Nanobody design against a DUF4258 domain-containing protein from Eubacteriales

Target sequence: MDPKIVIRRAAENEEYYFDLPHALEEADKDAITVYDVEEVMIKGKINQKNPSKNRYRLRYKDIQIVVELVNCEVNIITVMREDRRDNYGKNL

Starting nanobody, numbered sequentially along the chain: QVQLVETGGGLVQAGGSLRLSCVASGGTSDIYRMGWFRQAPGKERDFVAGILLRDGTTYYQDSVKGRFTISRDNAKNTVYLQMNSLKPEDTAVYYCKARLGVRPGSLLTDDVWGRGTLVTVSS

The two are predicted to dock like this:
């Protein structure tokens, strides 16, 4: 199944998990809400893939998230707000 | 203190239409998404349709795309589900749900469910 479809459906169904405490610490740094994360999952696009780890970077507006698909779970590994002065297009 | 009340369920012939309404009351300003879920007998509750309140973006389970339409009336704090071309497999209790909790830096949410309205589609 297409990873983007899996990630979108996870947000729609509210069946996803955050990698704690890391994702919470990053959300706090950048003032990110669950709504911002769900908006990226539903409306965002995958702009980077690491298939060997089943990891995907998604972007919508100034928010990026990294998602890992493991054991039929959608896990939000990290979240961040782009800083345009840091050339926000850099890949991880 | 958010409360959700669904109306509009009933019995309808296959191919028919129904319109469900969900009226939200109480402290509704913190709601950021609303949606419809359904539970058929012996099954888990399943997503049907949702709407993001910031910009009105709608999204649907694949099995209802093109047949169901979610919409809202902000002046009445009401979300609608227009159900067309109904099939017996659409028979379920339909629940309205609101998700609150947009505090920056917190990954916590608060979910509010309606009591549900029964939709029965006969062949």
């Amino acid at each position: 199944m297409d990873p983007k479809i899996v990630i979108r459906r996870a947000a729609e169904n509210e069946e996803y998990y955050f990698d704690l405490p890391h994702a919470l610490e990053e959300a706090d740094k950048d003032a990110i809400t669950v709504y911002d994360v769900e908006e990226v999952m539903i409306k965002g696009k995958i702009n980077q893939k690491n298939p060997s780890k089943n990891r995907y970077r998604l972007r919508y507006k100034d928010i990026q998230i990294v998602v890992e698909l493991v054991n039929c779970e959608v896990n939000i590994i990290t979240v961040m707000r782009e800083d345009r002065r840091d050339n926000y297009g850099k890949n991880l | 203190q958010v409360q959700l009340v669904e109306t509009g369920g009933g019995l309808v012939q296959a191919g028919g239409s129904l319109r469900l309404s969900c009226v939200a009351s109480g402290g509704t300003s913190d709601i950021y998404r609303m949606g419809w879920f359904r539970q058929a007998p012996g099954k888990e509750r399943d997503f049907v349709a949702g709407i993001l309140l910031r910009d009105g973006t709608t999204y649907y389970q694949d099995s209802v795309k093109g047949r169901f339409t979610i919409s809202r009336d902000n002046a009445k704090n009401t979300v609608y589900l227009q159900m067309n071309s109904l099939k017996p497999e659409d028979t379920a209790v339909y629940y309205c749900k609101a998700r609150l909790g947009v505090r920056p830096g917190s990954l916590l949410t608060d979910d509010v469910w309606g009591r549900g309205t029964l939709v029965t589609v006969s062949s």

All structures and binding outcomes here are computational predictions, and none has been measured.

1. The nanobody receives Y32R and S106P. Y32, in CDR1, rests against target Y35 and E38 and hydrogen-bonds to E38, while S106, in CDR3, only grazes target L24 and I32. The mutant is a far poorer predicted binder, with no reliable pose. Losing the aromatic ring or stiffening CDR3 with proline could each be responsible.

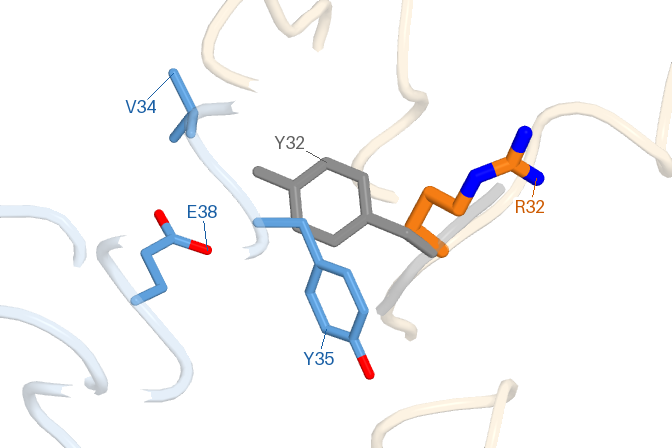
Y32R overlaid on the parent pose near target V34, Y35 and E38, with the old side chain gray, the new one orange and target residues blue. Throughout, dashed lines are the polar contacts of just the one model drawn; a bond that most other predictions lack is treated as absent in the text.

2. Y32H comes with D55A and L107P. In CDR2, D55 forms a salt bridge with target K43 but also lies near the like-charged E39. In CDR3, L107 sits in a hydrophobic patch of target F18, A23, L24, A27 and V34. Predicted binding drops sharply. No dependable complex emerges, perhaps because separate parts of the interface are disturbed at once.

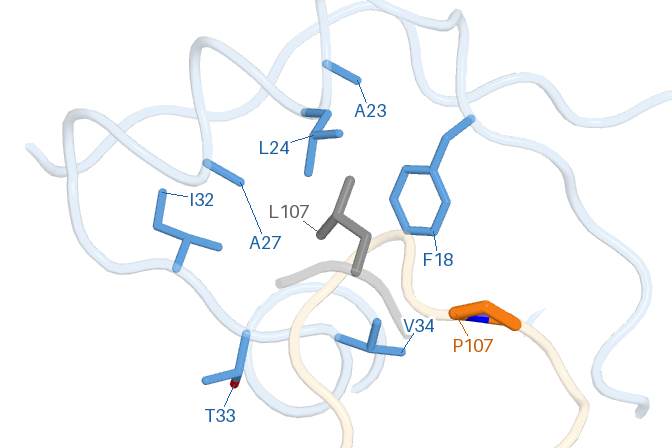
L107P overlaid on the parent pose near target F18, L24, A27 and V34.

3. The mutations are D30N, R54A and P104G. D30 has no steady contact, R54 lies against target Y35 and pairs with D36 and E39, and P104 touches target A31 and T33. This mutant comes out behind in the prediction. A54 hardly reaches Y35, and N30 and G104 make no lasting contact. Although L107 gains target T33, Y32 loses its hydrogen bond to target E38 and T57 leaves target K43, so the cost is probably spread across several sites.

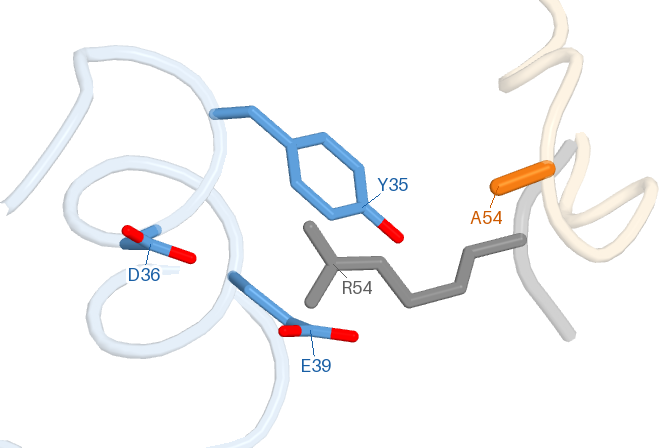
R54A with target Y35, D36 and E39.

4. Y32W is combined with R33Q and R99K. Both arginines form salt bridges with target E14 and E38, and R33 also hydrogen-bonds to the backbone of target A11 and E12. The mutant is predicted to bind much worse and cannot be placed with confidence. Glutamine lacks the charge and lysine has fewer hydrogen-bond donors than arginine, which may matter on this acidic surface, as may the larger ring at 32.

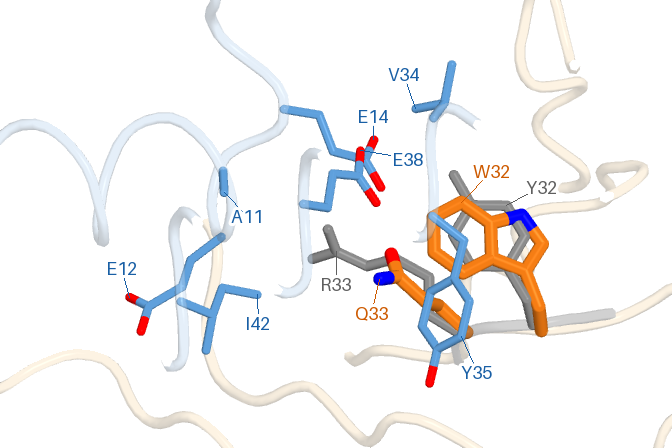
R33Q and Y32W overlaid on the parent pose near target E12, E14, Y35 and E38.

5. D55S and R99Q replace the nanobody's salt-bridge partners for target K43 and for target E14 and E38, respectively. Together they are expected to hurt badly. The pose is uncertain, but any relief of repulsion from target E39 seems too small to pay for the missing charge pairs.

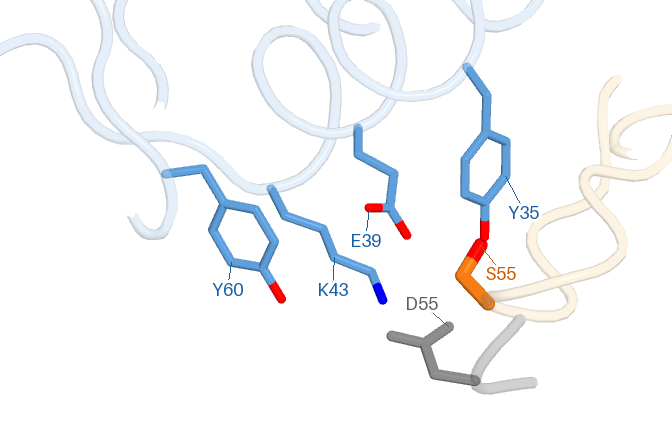
D55S with target Y35, E39 and K43.

6. This mutant carries L52F, Y59L and S106M. In CDR2, L52 touches target Y35 and Y59 touches target E12 and I42, while S106 has only its glancing contacts. It is a better predicted binder and becomes the parent sequence. F52 reaches target I42 as well as Y35, L59 keeps the tyrosine's partners, and M106 remains peripheral. R33 gains packing on target E12, and R54 loses its salt bridge to target D36. Fuller hydrophobic cover of I42 is a plausible reason, though no mutation is tested alone.

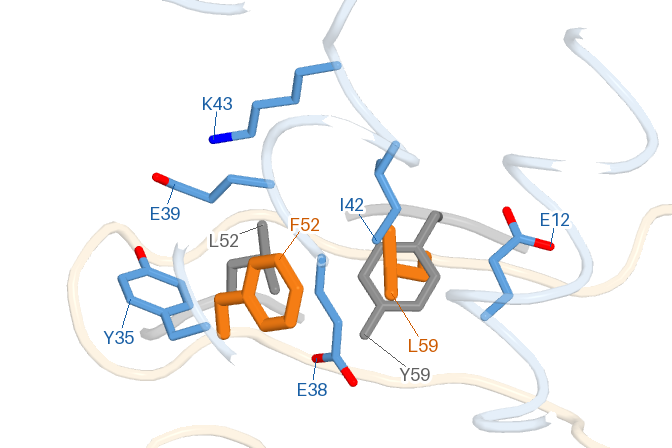
L52F and Y59L with target E12, Y35 and I42.

7. CDR3 takes P104L, G105Y and L107I. P104 touches target A31 and T33, the G105 backbone hydrogen-bonds to target I32, and L107 fills the hydrophobic patch. The set is predicted to diminish binding. L104 moves onto the patch, touching target F18, A27 and V34 among others, and Y105 meets target L24 and D28, but I107 loses steady contact. The rearranged loop apparently does not make up for displacing L107.

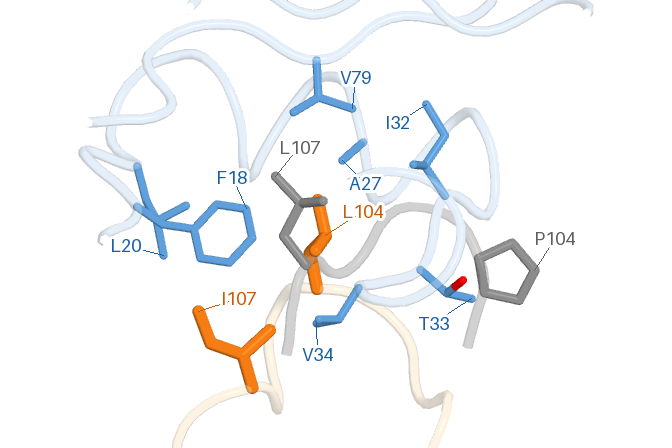
P104L and L107I near target F18, A27 and V34, with the parent overlaid on the mutant pose.

8. Y32W, D55V and P104D alter the residues that meet target Y35 and E38, target K43, and target A31 and T33, respectively. The prediction puts this mutant far behind, without a trustworthy pose. It drops a tyrosine hydroxyl and a salt bridge and adds an acid to a loop facing an acidic target, and any of these could contribute.

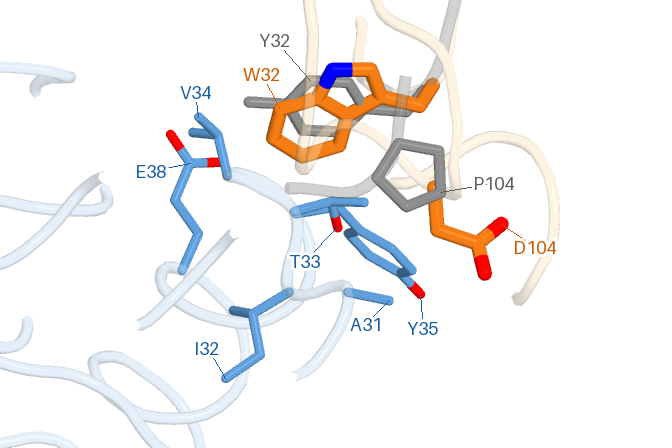
Y32W and P104D overlaid on the parent pose near target A31, T33, Y35 and E38.

9. F52S and L59S are paired with D111E. F52 covers target Y35 and I42, L59 covers target E12 and I42, and D111 in CDR3 sits near the like-charged target E14. The result is a much poorer predicted binder with an unresolved pose. Serines probably leave I42 without hydrophobic partners, while E111 retains the unfavorable charge.

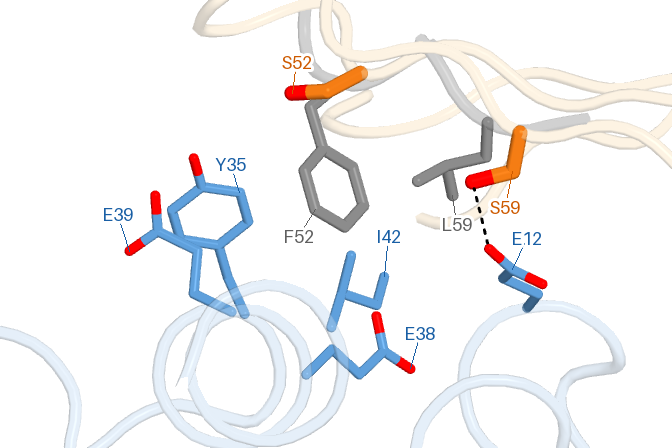
L59S and F52S with target E12, Y35 and I42.

10. Y32M accompanies K97E. Y32 contacts target Y35 and E38, and K97 in CDR3 forms a salt bridge with target E14. These mutations are expected to hurt severely, and no reliable complex is found. Charge reversal likely turns attraction to E14 into repulsion, while methionine cannot replace the tyrosine's hydrogen bond.

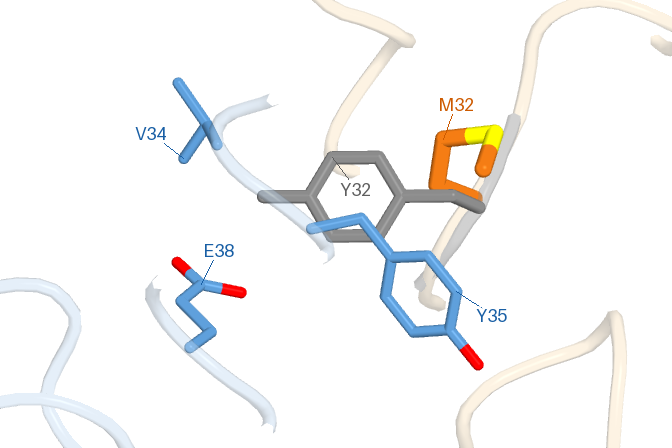
Y32M overlaid on the parent pose near target V34, Y35 and E38.

11. F52Y, R54Y and R99Y introduce tyrosines. F52 and R54 both lean on target Y35, F52 also meets target I42, and R99 pairs with target E14 and E38 and hydrogen-bonds to Y16. The mutant is predicted to bind far worse, and its placement is uncertain. Losing the charge at 99 is a likely cause, though CDR2 may also be crowded.

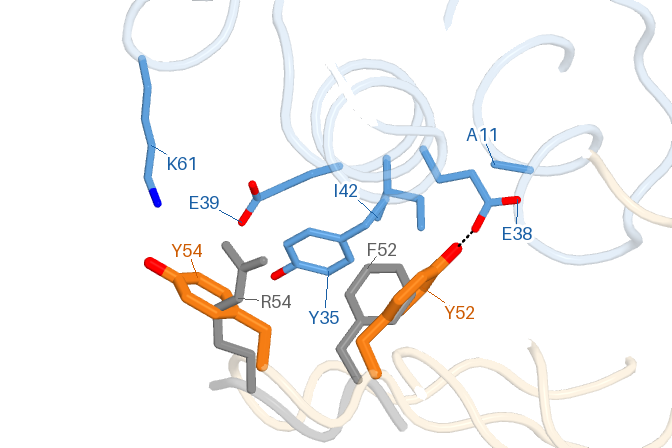
F52Y and R54Y with target Y35, E39 and I42.

12. R33H, R54I and P104H change all three CDRs. R33 engages target E14, E38 and the A11 and E12 backbone, R54 touches target Y35, and P104 touches target A31 and T33. This combination comes out far behind in the prediction, with no settled pose. Histidine, shorter and mostly neutral, probably cannot sustain the network around R33.

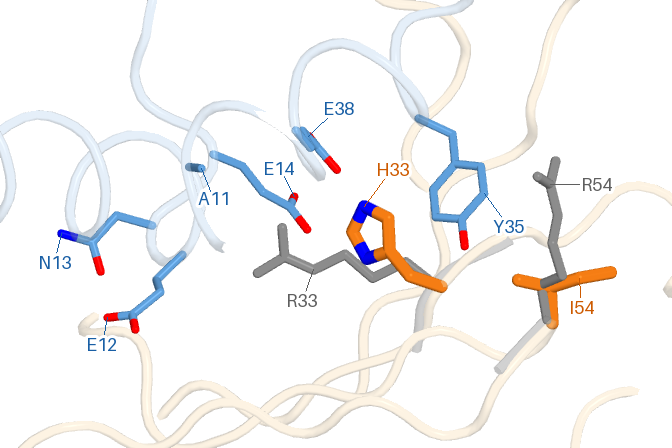
R33H and R54I overlaid on the parent pose near target E12, E14, Y35 and E38.

13. P104W and L107V change the proline beside target A31 and T33 and the leucine in the hydrophobic patch. They are predicted to diminish binding greatly. W104 spreads over target L24, A27, D28, T33 and V34, but V107 has no steady contact. Farther away, D55 loses target K43, F47 loses target N13 and L59 loses target E12, with small gains elsewhere. As in mutant 7, a large residue at 104 seems a poor substitute for L107.

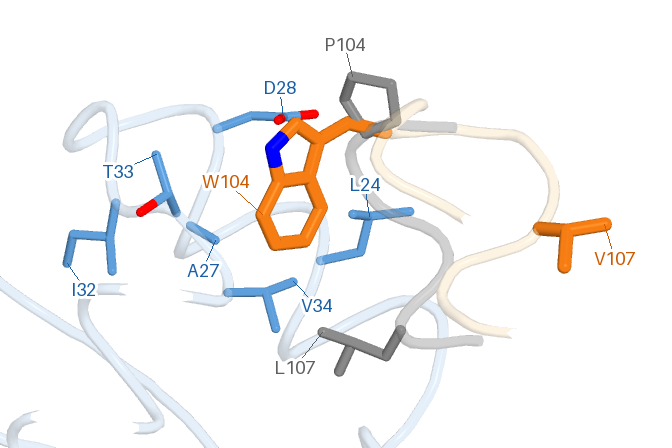
P104W and L107V near target L24, A27 and V34, with the parent overlaid on the mutant pose.

14. The mutations Y32M, D55S and L107S affect contacts with target Y35 and E38, target K43, and the hydrophobic patch, respectively. The mutant is a far poorer predicted binder and has no dependable pose. Small, polar serine is likely a bad match for the patch, but the other mutations confound that reading.

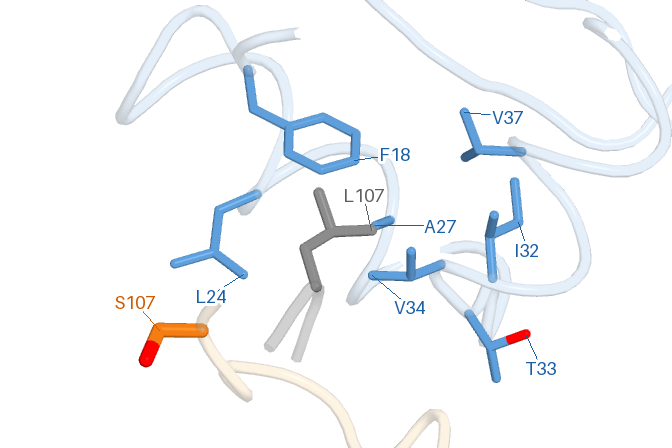
L107S overlaid on the parent pose near target F18, L24, A27 and V34.

15. G101L, G105Q and D110E all fall in CDR3. G101 and D110 have no steady contact, and G105 makes its backbone hydrogen bond to target I32. The set is predicted to boost binding and is carried forward as the parent sequence. L101 reaches target T33, and Q105 trades the hydrogen bond for packing on target L24, while E110 stays out of contact. P104 lets go of the target, but M106 now rests on target A27 and D28 and makes a backbone hydrogen bond to D28. The loop seems to gain by adding contacts around L107 while leaving it in place.

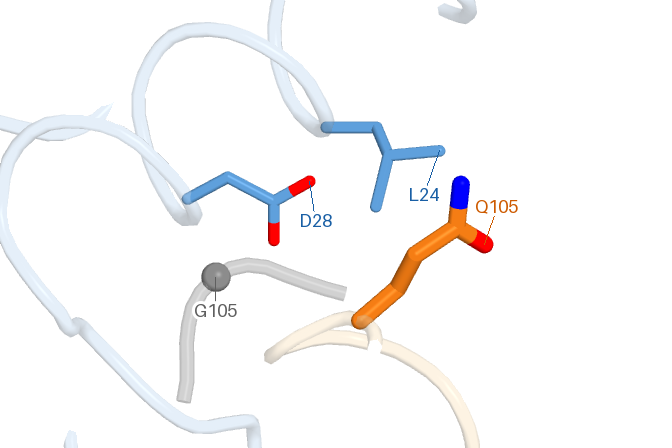
G105Q near target L24 and D28, with the parent overlaid on the mutant pose.

16. This mutant has D55G, T57I and R103Y. D55 pairs with target K43, T57 hydrogen-bonds to and lies against the same lysine, and R103 has no steady contact. It is predicted to bind worse. I57 packs against target E39 and K43, G55 merely brushes target Y35, and Y103 stays free. F52 and R54 gain contacts, but these apparently do not replace the polar bonds to K43.

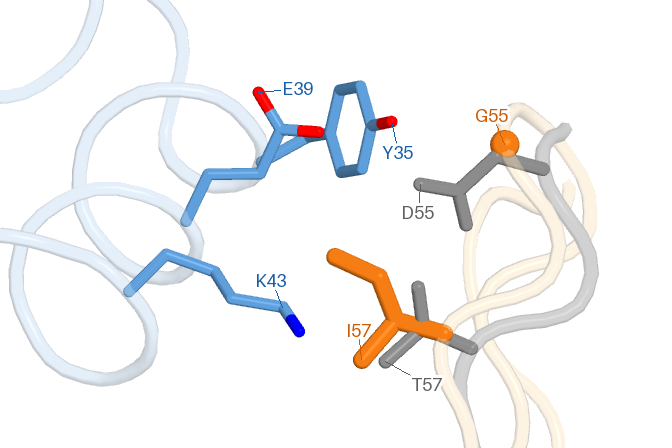
T57I and D55G with target Y35, E39 and K43.

17. L107V is paired with D111N. L107 covers the hydrophobic patch, now including target T33, and D111 lies near target E14. The pair is expected to hurt. N111 removes the like charge, but V107 keeps only target F18, L24 and A27. M106 shifts its backbone hydrogen bond from target D28 to V34, and R99 loses target Y16. The shorter valine probably underfills the patch, masking any benefit at 111.

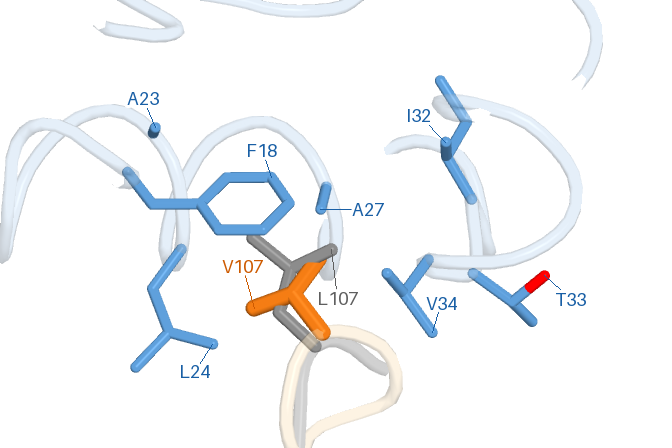
L107V with target F18, A23, L24, A27 and V34.

18. L53I and R54S are neighbors in CDR2. L53 has no steady contact, and R54 by now only leans on target Y35. The mutant comes out ahead in the prediction and becomes the parent sequence. S54 hydrogen-bonds to Y35, while I53 stays off the target. A short polar side chain may suit this spot better than an arginine without salt bridges, though I53 could also help shape the loop.

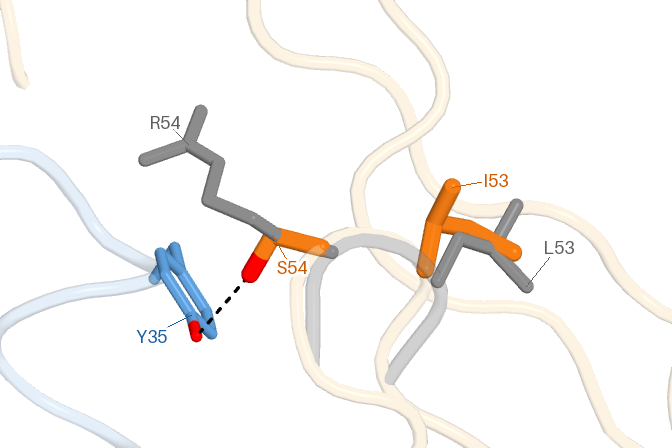
R54S and L53I with target Y35.

19. R33H joins F52W and L59W. R33 holds its network with target A11, E12, E14 and E38, while F52 and L59 share target I42. The mutant is predicted to bind much worse, with no reliable pose. The tryptophans may be too bulky, but R33H also appears in mutant 12 and could account for the loss.

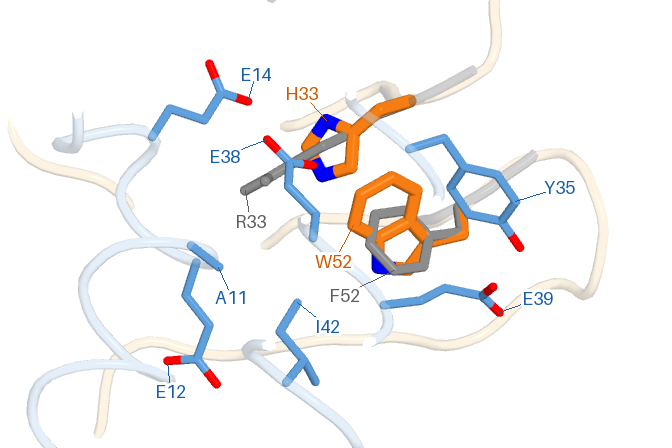
R33H and F52W overlaid on the parent pose near target E14, Y35, E38 and I42.

The best design is mutant 18, which carries L52F, L53I, R54S, Y59L, G101L, G105Q, S106M and D110E. It is a far better predicted binder than the starting nanobody, and its interface is modelled with confidence.

Final sequence: QVQLVETGGGLVQAGGSLRLSCVASGGTSDIYRMGWFRQAPGKERDFVAGIFISDGTTLYQDSVKGRFTISRDNAKNTVYLQMNSLKPEDTAVYYCKARLLVRPQMLLTEDVWGRGTLVTVSS

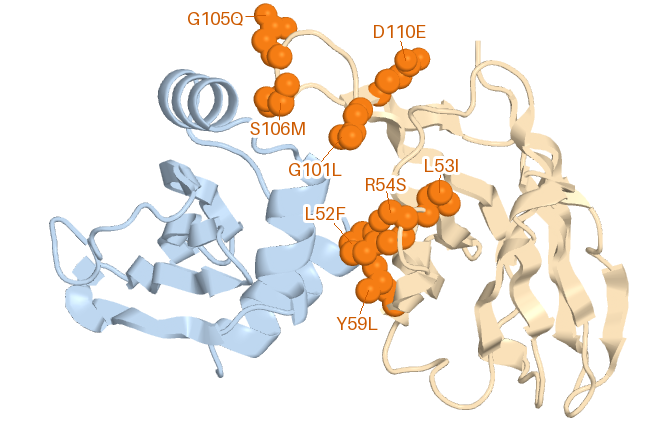
The final complex, with the target pale blue, the nanobody pale orange and side chains that differ from the start as orange spheres.

The predictions favor positive charge facing target E14 and E38, supplied by nanobody R33, K97 and R99, with Y32 against target Y35 and E38. They favor leucine at nanobody 107 for the patch around target F18, L24, A27 and V34, flanked by L101, Q105 and M106. In CDR2 they favor medium-sized hydrophobic residues, F52 and L59, over target I42, a small hydrogen-bonding residue at 54 for target Y35, and polar D55 and T57 for target K43.

The predictions argue against removing the basic residues, replacing Y32 or L107, enlarging nanobody position 104, or putting serines or tryptophans at 52 and 59. Every mutant carries several mutations, so these preferences are inferred from combinations. The predicted gains come from improving contacts at the edges while keeping the charged core and L107 intact.